# Side-chain swaps in a minibinder against a DUF3088 protein

The target was a DUF3088 domain-containing protein from Bacteroidota, possibly represented here by a single domain. All structures and binding outcomes below were calculated, and none was measured.

Target sequence: MIQLFLLNPDFIDPKADKNGTVYYCPDCAIIEGILSYYPELRKELDIVYVDFETPRTGIVALIGEENQGSPVVIISKEETHNVDVSYFTAYGDVLFINSTTLIAKFLSEKYNVGLMHP

Starting binder, a 74-residue miniprotein: GLVPADDRLSEAERRQVFQLLEYYVRFRKRARREGGAAARSFRAFKRRFRDIMRKYWDRLTPAQRAEALALLAQ

Predicted structure:
């Protein structure tokens, strides 16, 4: 099963400001836009929403503390049948992509949906 | 409860721990349903899940531990 981790929107970031400004993650918004254009993708993915604050324990459990960036696509090495993983990063028993551009490419190529315009 | 205030989880930490518990339960259900590669994937994940839960377990209150055990019993 292919997992996609996304940040919940509407978070506060004290490192950005002390005024309680509400943010969303722009990279996660790009992936949400793809899912909005091609809603059938939601059936193909195990989509997991996590809070902004670290530790992002679900991500840490799969790819470690150093790779908590979101969005991220994760697949088990045991579940790579019919998946091109040539550009994934290895971490123990799993493979992951944490680049928004590569995630979009992966979704387009795997599921035959539109490509991100250059 | 019996957890000193300076050892308690922050609200953010508590939410993240329970999100992990919910993810674990969902992954276990898939592994039981599908067997094979899914079951092998779950066993590898379970080891890391246990390591993370050891870091947080003693910082949960008795009520939070009861809630966690109820989730794990599903």
């Amino acid at each position: 099963m292919i997992q996609l981790f996304l940040l919940n929107p509407d978070f506060i970031d004290p490192k950005a400001d002390k005024n309680g400004t509400v943010y969303y993650c722009p990279d996660c918004a790009i992936i949400e836009g793809i899912l909005s254009y091609y809603p059938e993708l939601r059936k193909e993915l195990d989509i997991v929403y996590v809070d902004f604050e670290t530790p992002r324990t679900g991500i840490v459990a799969l790819i470690g503390e150093e790779n908590q960036g979101s969005p991220v696509v994760i697949i088990s090495k045991e579940e790579t049948h019919n998946v091109d993983v040539s550009y994934f990063t290895a971490y123990g028993d799993v493979l992951f992509i944490n680049s928004t551009t590569l995630i979009a490419k992966f979704l387009s190529e795997k599921y035959n949906v539109g490509l991100m315009h250059p | 409860g019996l957890v000193p205030a300076d050892d308690r989880l922050s609200e953010a930490e508590r939410r993240q721990v329970f999100q992990l518990l919910e993810y674990y339960v969902r992954f276990r259900k898939r592994a039981r349903r599908e067997g094979g590669a899914a079951a092998r994937s779950f066993r590898a994940f379970k080891r890391r899940f246990r390591d993370i839960m050891r870091k947080y377990w003693d910082r949960l209150t008795p009520a939070q531990r009861a809630e966690a055990l109820a989730l794990l019993a599903q």

The site combined a target strand surface (Gln3, Phe5, Asp46, Val48) with a helix running through Thr57 to Leu62. Acidic loops bordered it, carrying Asp51 and Glu53, Glu78 and Glu79, and Asp93. The binder engaged this surface with two helices. Each mutant was built from, and compared with, the best design at that point, called the reference.

## Contacts around the target's Leu62

Owing to Y23S, the complex was predicted to weaken greatly. Tyr23, on binder helix 1, had packed against the target's Phe5, Val48 and Leu62, and the mutant could not be placed reliably. Serine was probably too small and polar to cover this nonpolar patch.

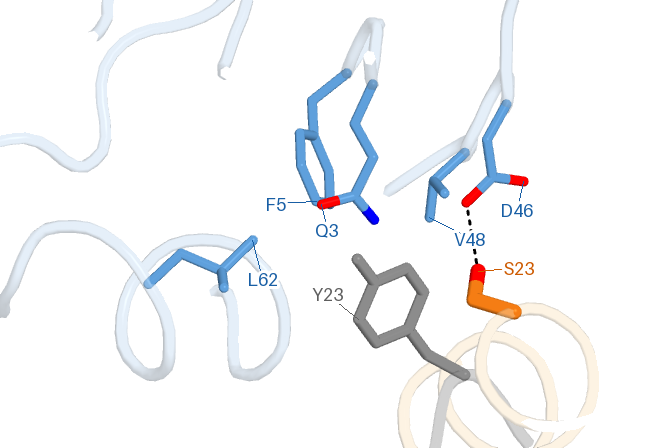
Y23S with target Phe5, Val48 and Leu62, showing the old side chain in gray, the new one in orange and target residues in blue. Each close-up shows one of several predicted models, with close polar atoms joined by dashes; some don't hold up in repeat predictions, and the text doesn't count them.

For the R48M mutant, the predicted affinity declined steeply. Arg48, on binder helix 2, had lain against the target's Ala61 and Leu62, hydrogen-bonded to the Ala61 backbone and formed a salt bridge with Asp93. No dependable binding mode emerged. Methionine offers a long nonpolar chain but neither charge nor hydrogen-bond donors, suggesting that arginine's polar tip mattered.

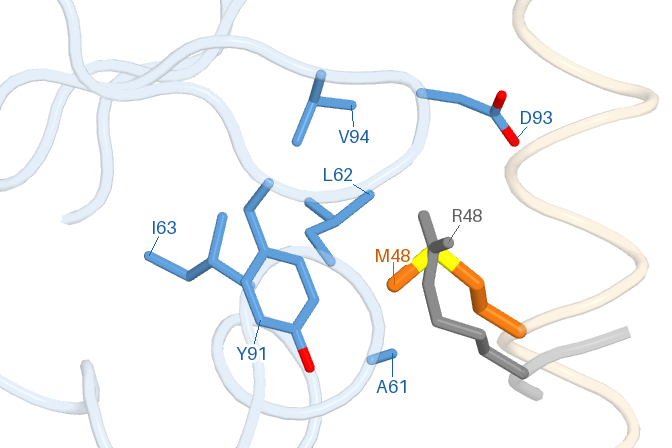
R48M with target Ala61, Leu62 and Asp93.

Next to the reference, Q19N/Y23E/S41T was predicted to bind far worse. Binder Gln19 had hydrogen-bonded to target Asp51, and binder Ser41 to target Ser76 and Glu79. The mutant's placement was uncertain. A carboxylate at position 23, facing nonpolar residues and near the target's Asp46, was a plausible liability, although the swaps could not be separated.

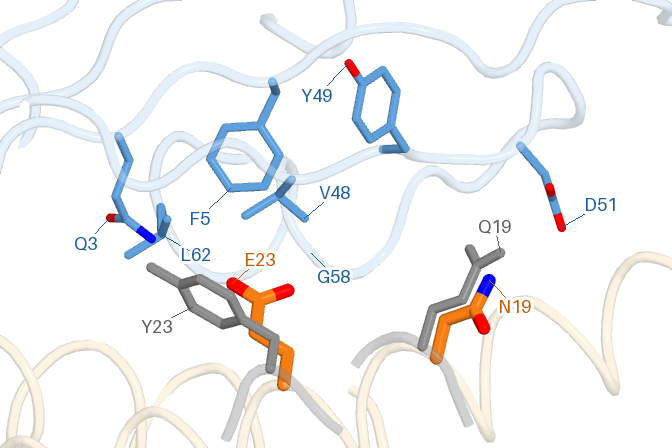
Y23E and Q19N with target Phe5, Val48, Asp51 and Leu62.

Y23K seemed to diminish the computed affinity severely, again leaving no trustworthy model of the complex. Lysine is long, but it would bring a charge to the target's Phe5, Val48 and Leu62. Together with the serine and glutamate mutants, this suggested a need for uncharged, nonpolar bulk at binder position 23.

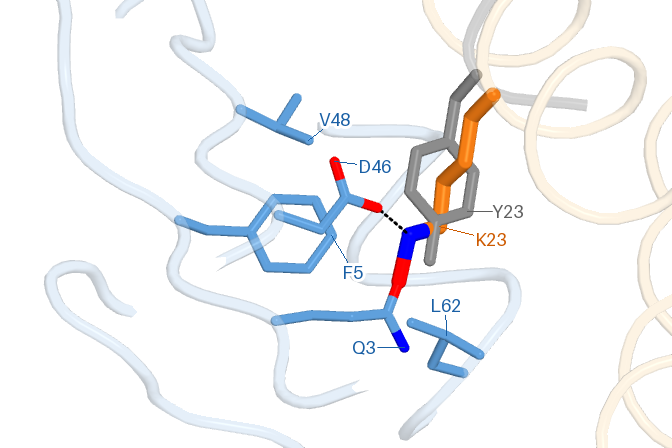
Y23K with target Phe5, Val48 and Leu62.

## Helix 2 and the neighbouring target loops

When A37G/R40H/F45Y was introduced, the modelled complex was weaker. On binder helix 2, His40 still lay against target Glu78 but lacked arginine's salt bridge, and Gly37 only grazed the glutamate that alanine had contacted. Tyr45 retained phenylalanine's packing on target Ala61 and Leu62. Helix 1 contacts also changed, with binder Tyr23 leaving target Phe5. The looser hold on Glu78 may have contributed, but no swap was tested alone.

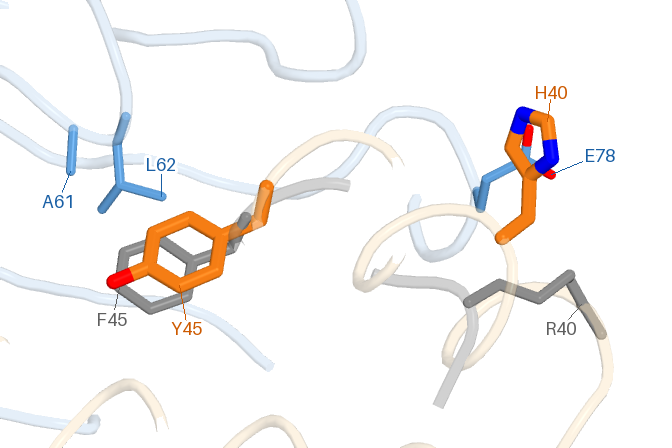
F45Y and R40H with target Ala61, Leu62 and Glu78.

A44Y: a much better binder, by prediction. Binder Ala44 had reached only the target's Asp93. Tyrosine packed against Leu62, Gly92, Asp93 and Val94, and hydrogen-bonded to the Leu62 backbone. The ring apparently filled vacant space between the target's helix and loop, with its hydroxyl as an anchor. Binder Arg26 and Arg48 gained hydrogen bonds to the backbones of target Ile47 and Val60, respectively, while binder Tyr23 lost contact with Leu62. This mutant became the reference.

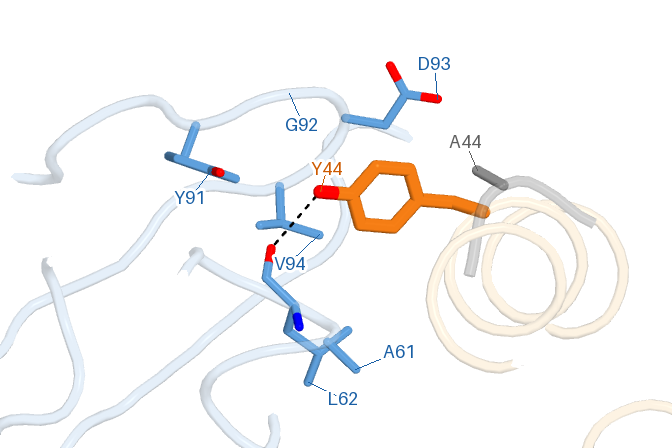
A44Y with target Leu62, Gly92, Asp93 and Val94.

Owing to S41F, the computed complex weakened sharply. Phenylalanine gave up binder Ser41's hydrogen bonds to target Ser76 and Glu79 and instead packed against Gln3, Leu62 and Val94. Binder Gln19 and Tyr23 also lost hydrogen bonds, to target Asp51 and Gln3. The added packing did not compensate, perhaps because this position suited a compact polar group.

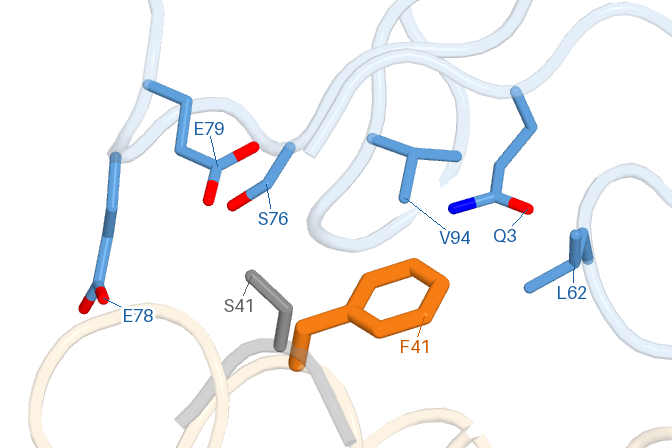
S41F with target Gln3, Leu62, Ser76, Glu79 and Val94.

## Along the two binder helices

For the Q16W/Q19H/F45L mutant, the expected affinity fell substantially. Binder Gln16 had hydrogen-bonded to the backbone of target Asp51 and Glu53, Gln19 had bonded to Asp51, and Phe45 had covered Ala61 and Leu62. The mutant had no convincing bound arrangement. Rings may have fitted poorly where the glutamines met the target loop, and leucine offered less surface than phenylalanine, but their separate effects were unknown.

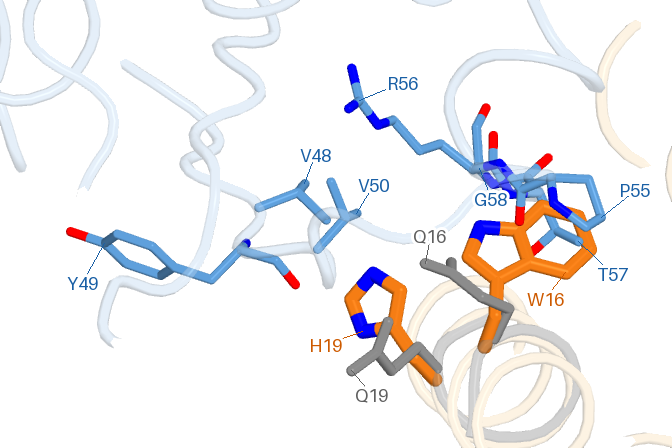
Q16W and Q19H, superposed on the reference pose, with target Tyr49, Val50, Pro55 and Thr57.

Next to the reference, L20Y/R26N/A37Y bound far worse in the calculation, and its position on the target was unresolved. Binder Leu20 had rested on target Thr57 and Ala37 on Glu78, so tyrosines might have crowded either spot. Asparagine at binder position 26 could not reproduce arginine's salt bridge to target Asp46. Any of these could have been responsible.

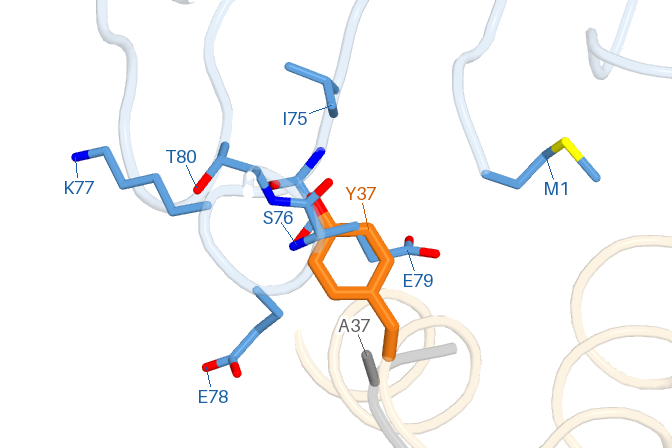
A37Y, superposed on the reference pose, with target Ser76, Glu78 and Glu79.

A12S seemed to diminish the predicted affinity. Serine, on binder helix 1, lay against target Glu53 just as alanine had, and binder Gln16 even gained a hydrogen bond to the backbone of target Pro55. The contacts did not explain the decline. Serine's lower helix propensity was one possibility.

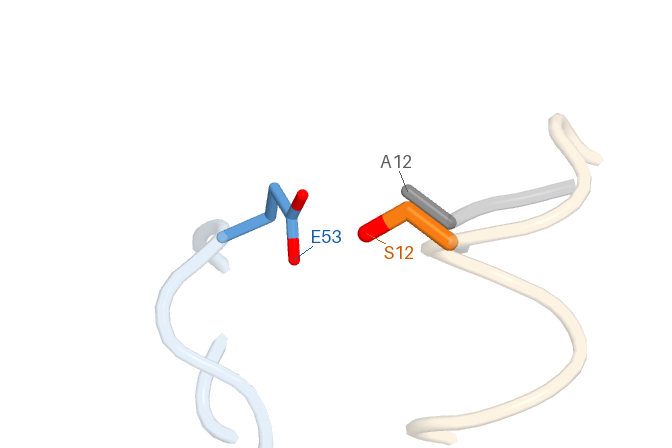
A12S with target Glu53.

When I52A was introduced, the predicted complex was much weaker. Ile52, on binder helix 2, had covered target Val60 and Ala61, whereas alanine reached only Ala61. Farther along the helix, binder Ala37 and Arg40 lost their packing on target Glu78, and Ser41 its bond to Ser76. Isoleucine's bulk may therefore have helped to seat the whole helix.

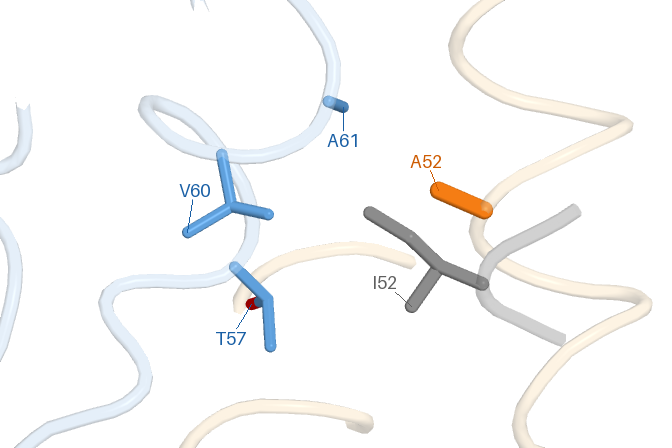
I52A with target Thr57, Val60 and Ala61.

R48Q: a far worse binder, as modelled. Glutamine still touched target Ala61 but lost arginine's hydrogen bonds to the Val60 and Ala61 backbone, and binder Tyr44 lost contact with target Gly92. Both glutamine and the earlier methionine lacked the long, positively charged donor that probably suited the carbonyls at the end of this target helix.

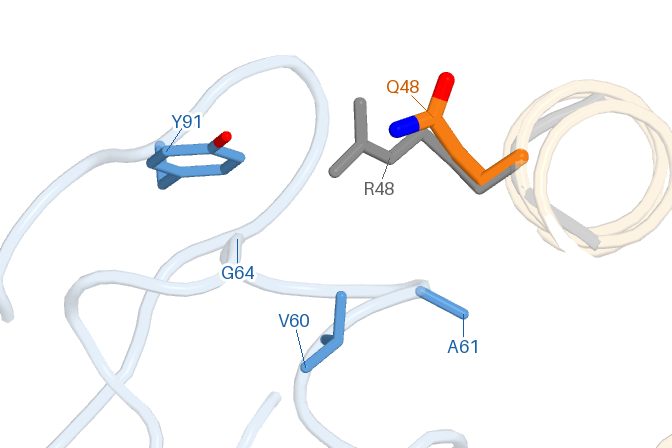
R48Q with target Val60 and Ala61.

Owing to R26E/S41G/Y44W, the complex was computed to weaken markedly. The binder adopted a different pose. Its Glu26 had no persistent partner where arginine had paired with target Asp46, and Gly41 merely brushed target Met1, without serine's hydrogen bonds. Binder Trp44 packed against target Met1, Ser76, Glu78, Asp93 and Val94, abandoning tyrosine's bond to Leu62. Each swap removed a polar anchor, so none could be singled out.

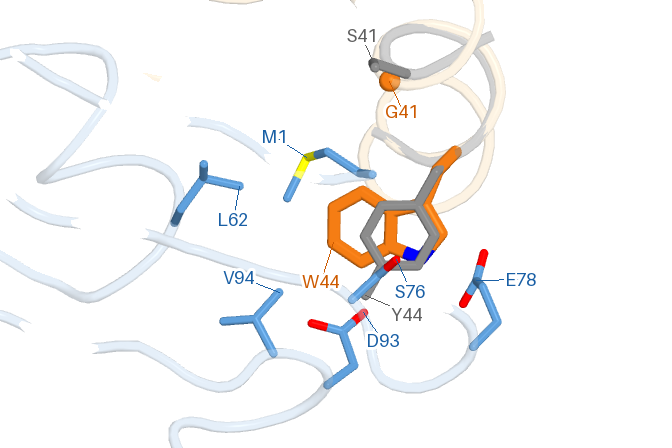
Y44W and S41G, with the reference binder superposed on the new pose, beside target Met1, Leu62, Ser76, Glu78, Asp93 and Val94.

For the E13H/Q19E/Y56M mutant, the modelled affinity dropped heavily, and no reliable complex was obtained. Binder Glu13 and Tyr56 had only skimmed target Pro55, whereas Gln19 had hydrogen-bonded to the side chain and backbone of Asp51. Replacing that amide with a negative charge beside an aspartate was the likeliest cause, though it was not isolated.

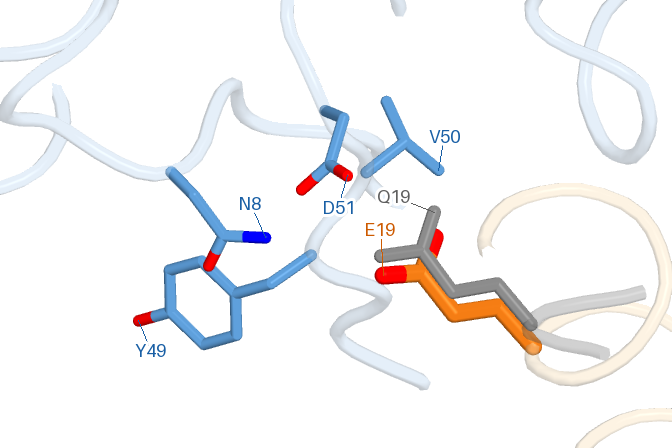
Q19E, superposed on the reference pose, with target Tyr49, Val50 and Asp51.

## Helix 1 across the target's strands and loops

Next to the reference, Q16N/Y23M/F27Y was predicted to bind better. In the reference, binder Tyr23 had packed on target Phe5 and Val48 and hydrogen-bonded to Gln3 and Asp46. Met23 provided nonpolar packing against Phe5 and Gly58, while binder Tyr27 took over the bonds to Gln3 and Asp46 and also contacted Met1. Phe27 had scarcely reached Gln3. The tyrosine's former duties thus appeared to be shared between neighbouring helical turns.

The shorter binder Asn16 hydrogen-bonded to the backbone of target Glu53 and Pro55, where glutamine had used Asp51 and Glu53, and the position kept its backbone bond to Thr57. Binder Gln19 moved from target Asp51 to Val48 and the Tyr49 backbone. The gain could be credited only to the combination, which became the reference.

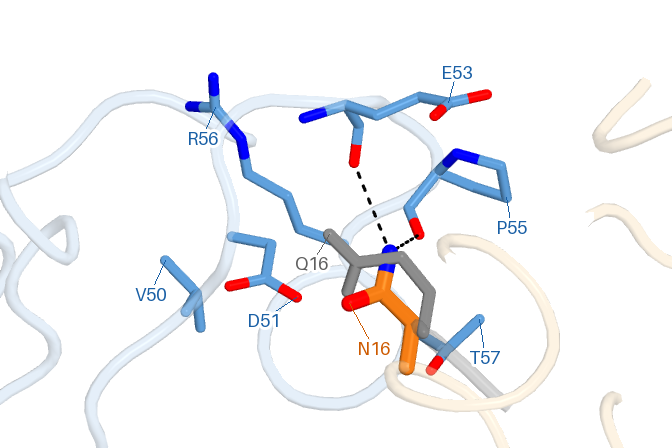
Q16N with target Asp51, Glu53, Pro55 and Thr57.

S10T/V17I/E22R seemed to leave the predicted affinity essentially intact. Binder positions 10, in a loop, and 22, on helix 1, had no lasting target contact before or after. Binder Ile17 packed on target Thr57, which valine had only grazed, but binder Tyr56 lost its contact there, perhaps offsetting any benefit. The swaps were not carried forward.

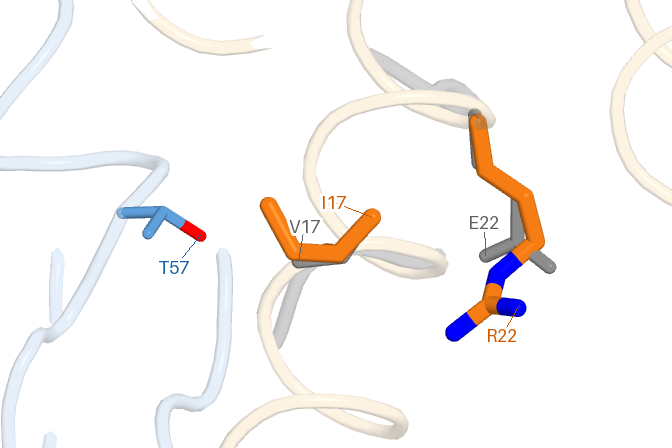
V17I and E22R with target Thr57.

When R30K was introduced, the computed complex was weaker. Lysine kept binder Arg30's packing on target Met1 but not its salt bridge to Glu79, and binder Tyr27 lost its hydrogen bond to target Gln3. Positive charge alone appeared insufficient, possibly because lysine lacked arginine's reach and broad donor group.

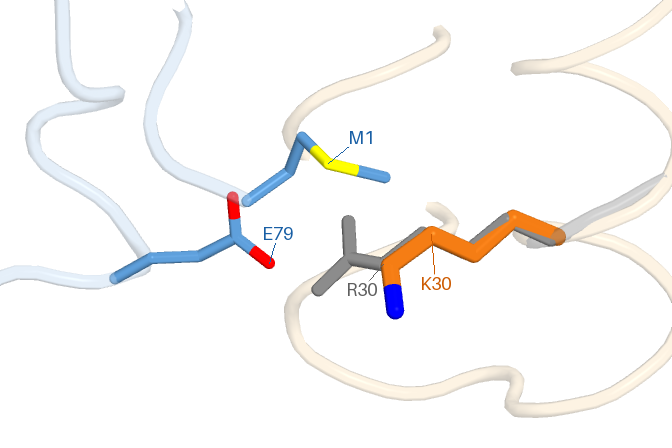
R30K with target Met1 and Glu79.

## The interface as a whole

The best design overall carried Q16N/Y23M/F27Y/A44Y. It was predicted to bind far better than the starting binder, with a confidently modelled interface.

Final binder: GLVPADDRLSEAERRNVFQLLEMYVRYRKRARREGGAAARSFRYFKRRFRDIMRKYWDRLTPAQRAEALALLAQ

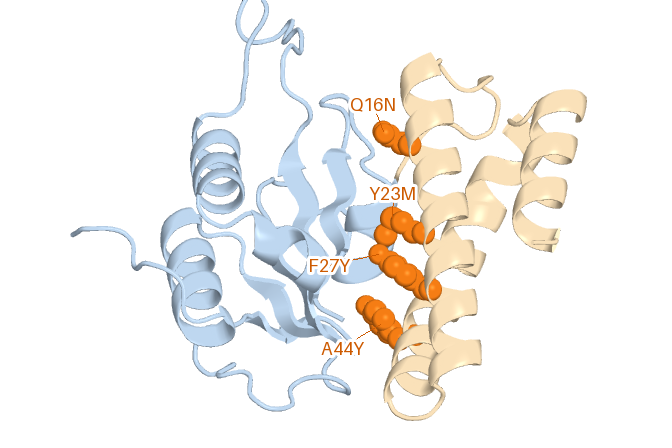
The final complex, with the target in pale blue, the binder in pale orange and side chains differing from the start as orange spheres.

On binder helix 2, the predictions favored tyrosine at 44, filling the space between target Leu62 and Val94 and bonding to the backbone. They also favored arginine at 48 for the target's Val60 and Ala61 backbone, a bulky aliphatic residue at 52 over the same helix, and a small hydrogen-bonding serine at 41 facing target Ser76 and Glu79.

On binder helix 1, they favored nonpolar bulk at 23 over target Phe5, with methionine succeeding alongside Tyr27, which bonded to target Gln3 and Asp46, and Asn16. Alanine was preferred to serine at binder position 12, and arginine to lysine at 30. Evidence from combined swaps alone pointed to neutral amides at binder positions 16 and 19, and to arginines at 26 and 40 opposite target Asp46 and Glu78.

The predictions argued against small polar or charged residues at binder position 23, a large ring at 41, a shortened side chain at 52 and loss of arginine at 48. More tentatively, they disfavored new negative charges facing the target's aspartates.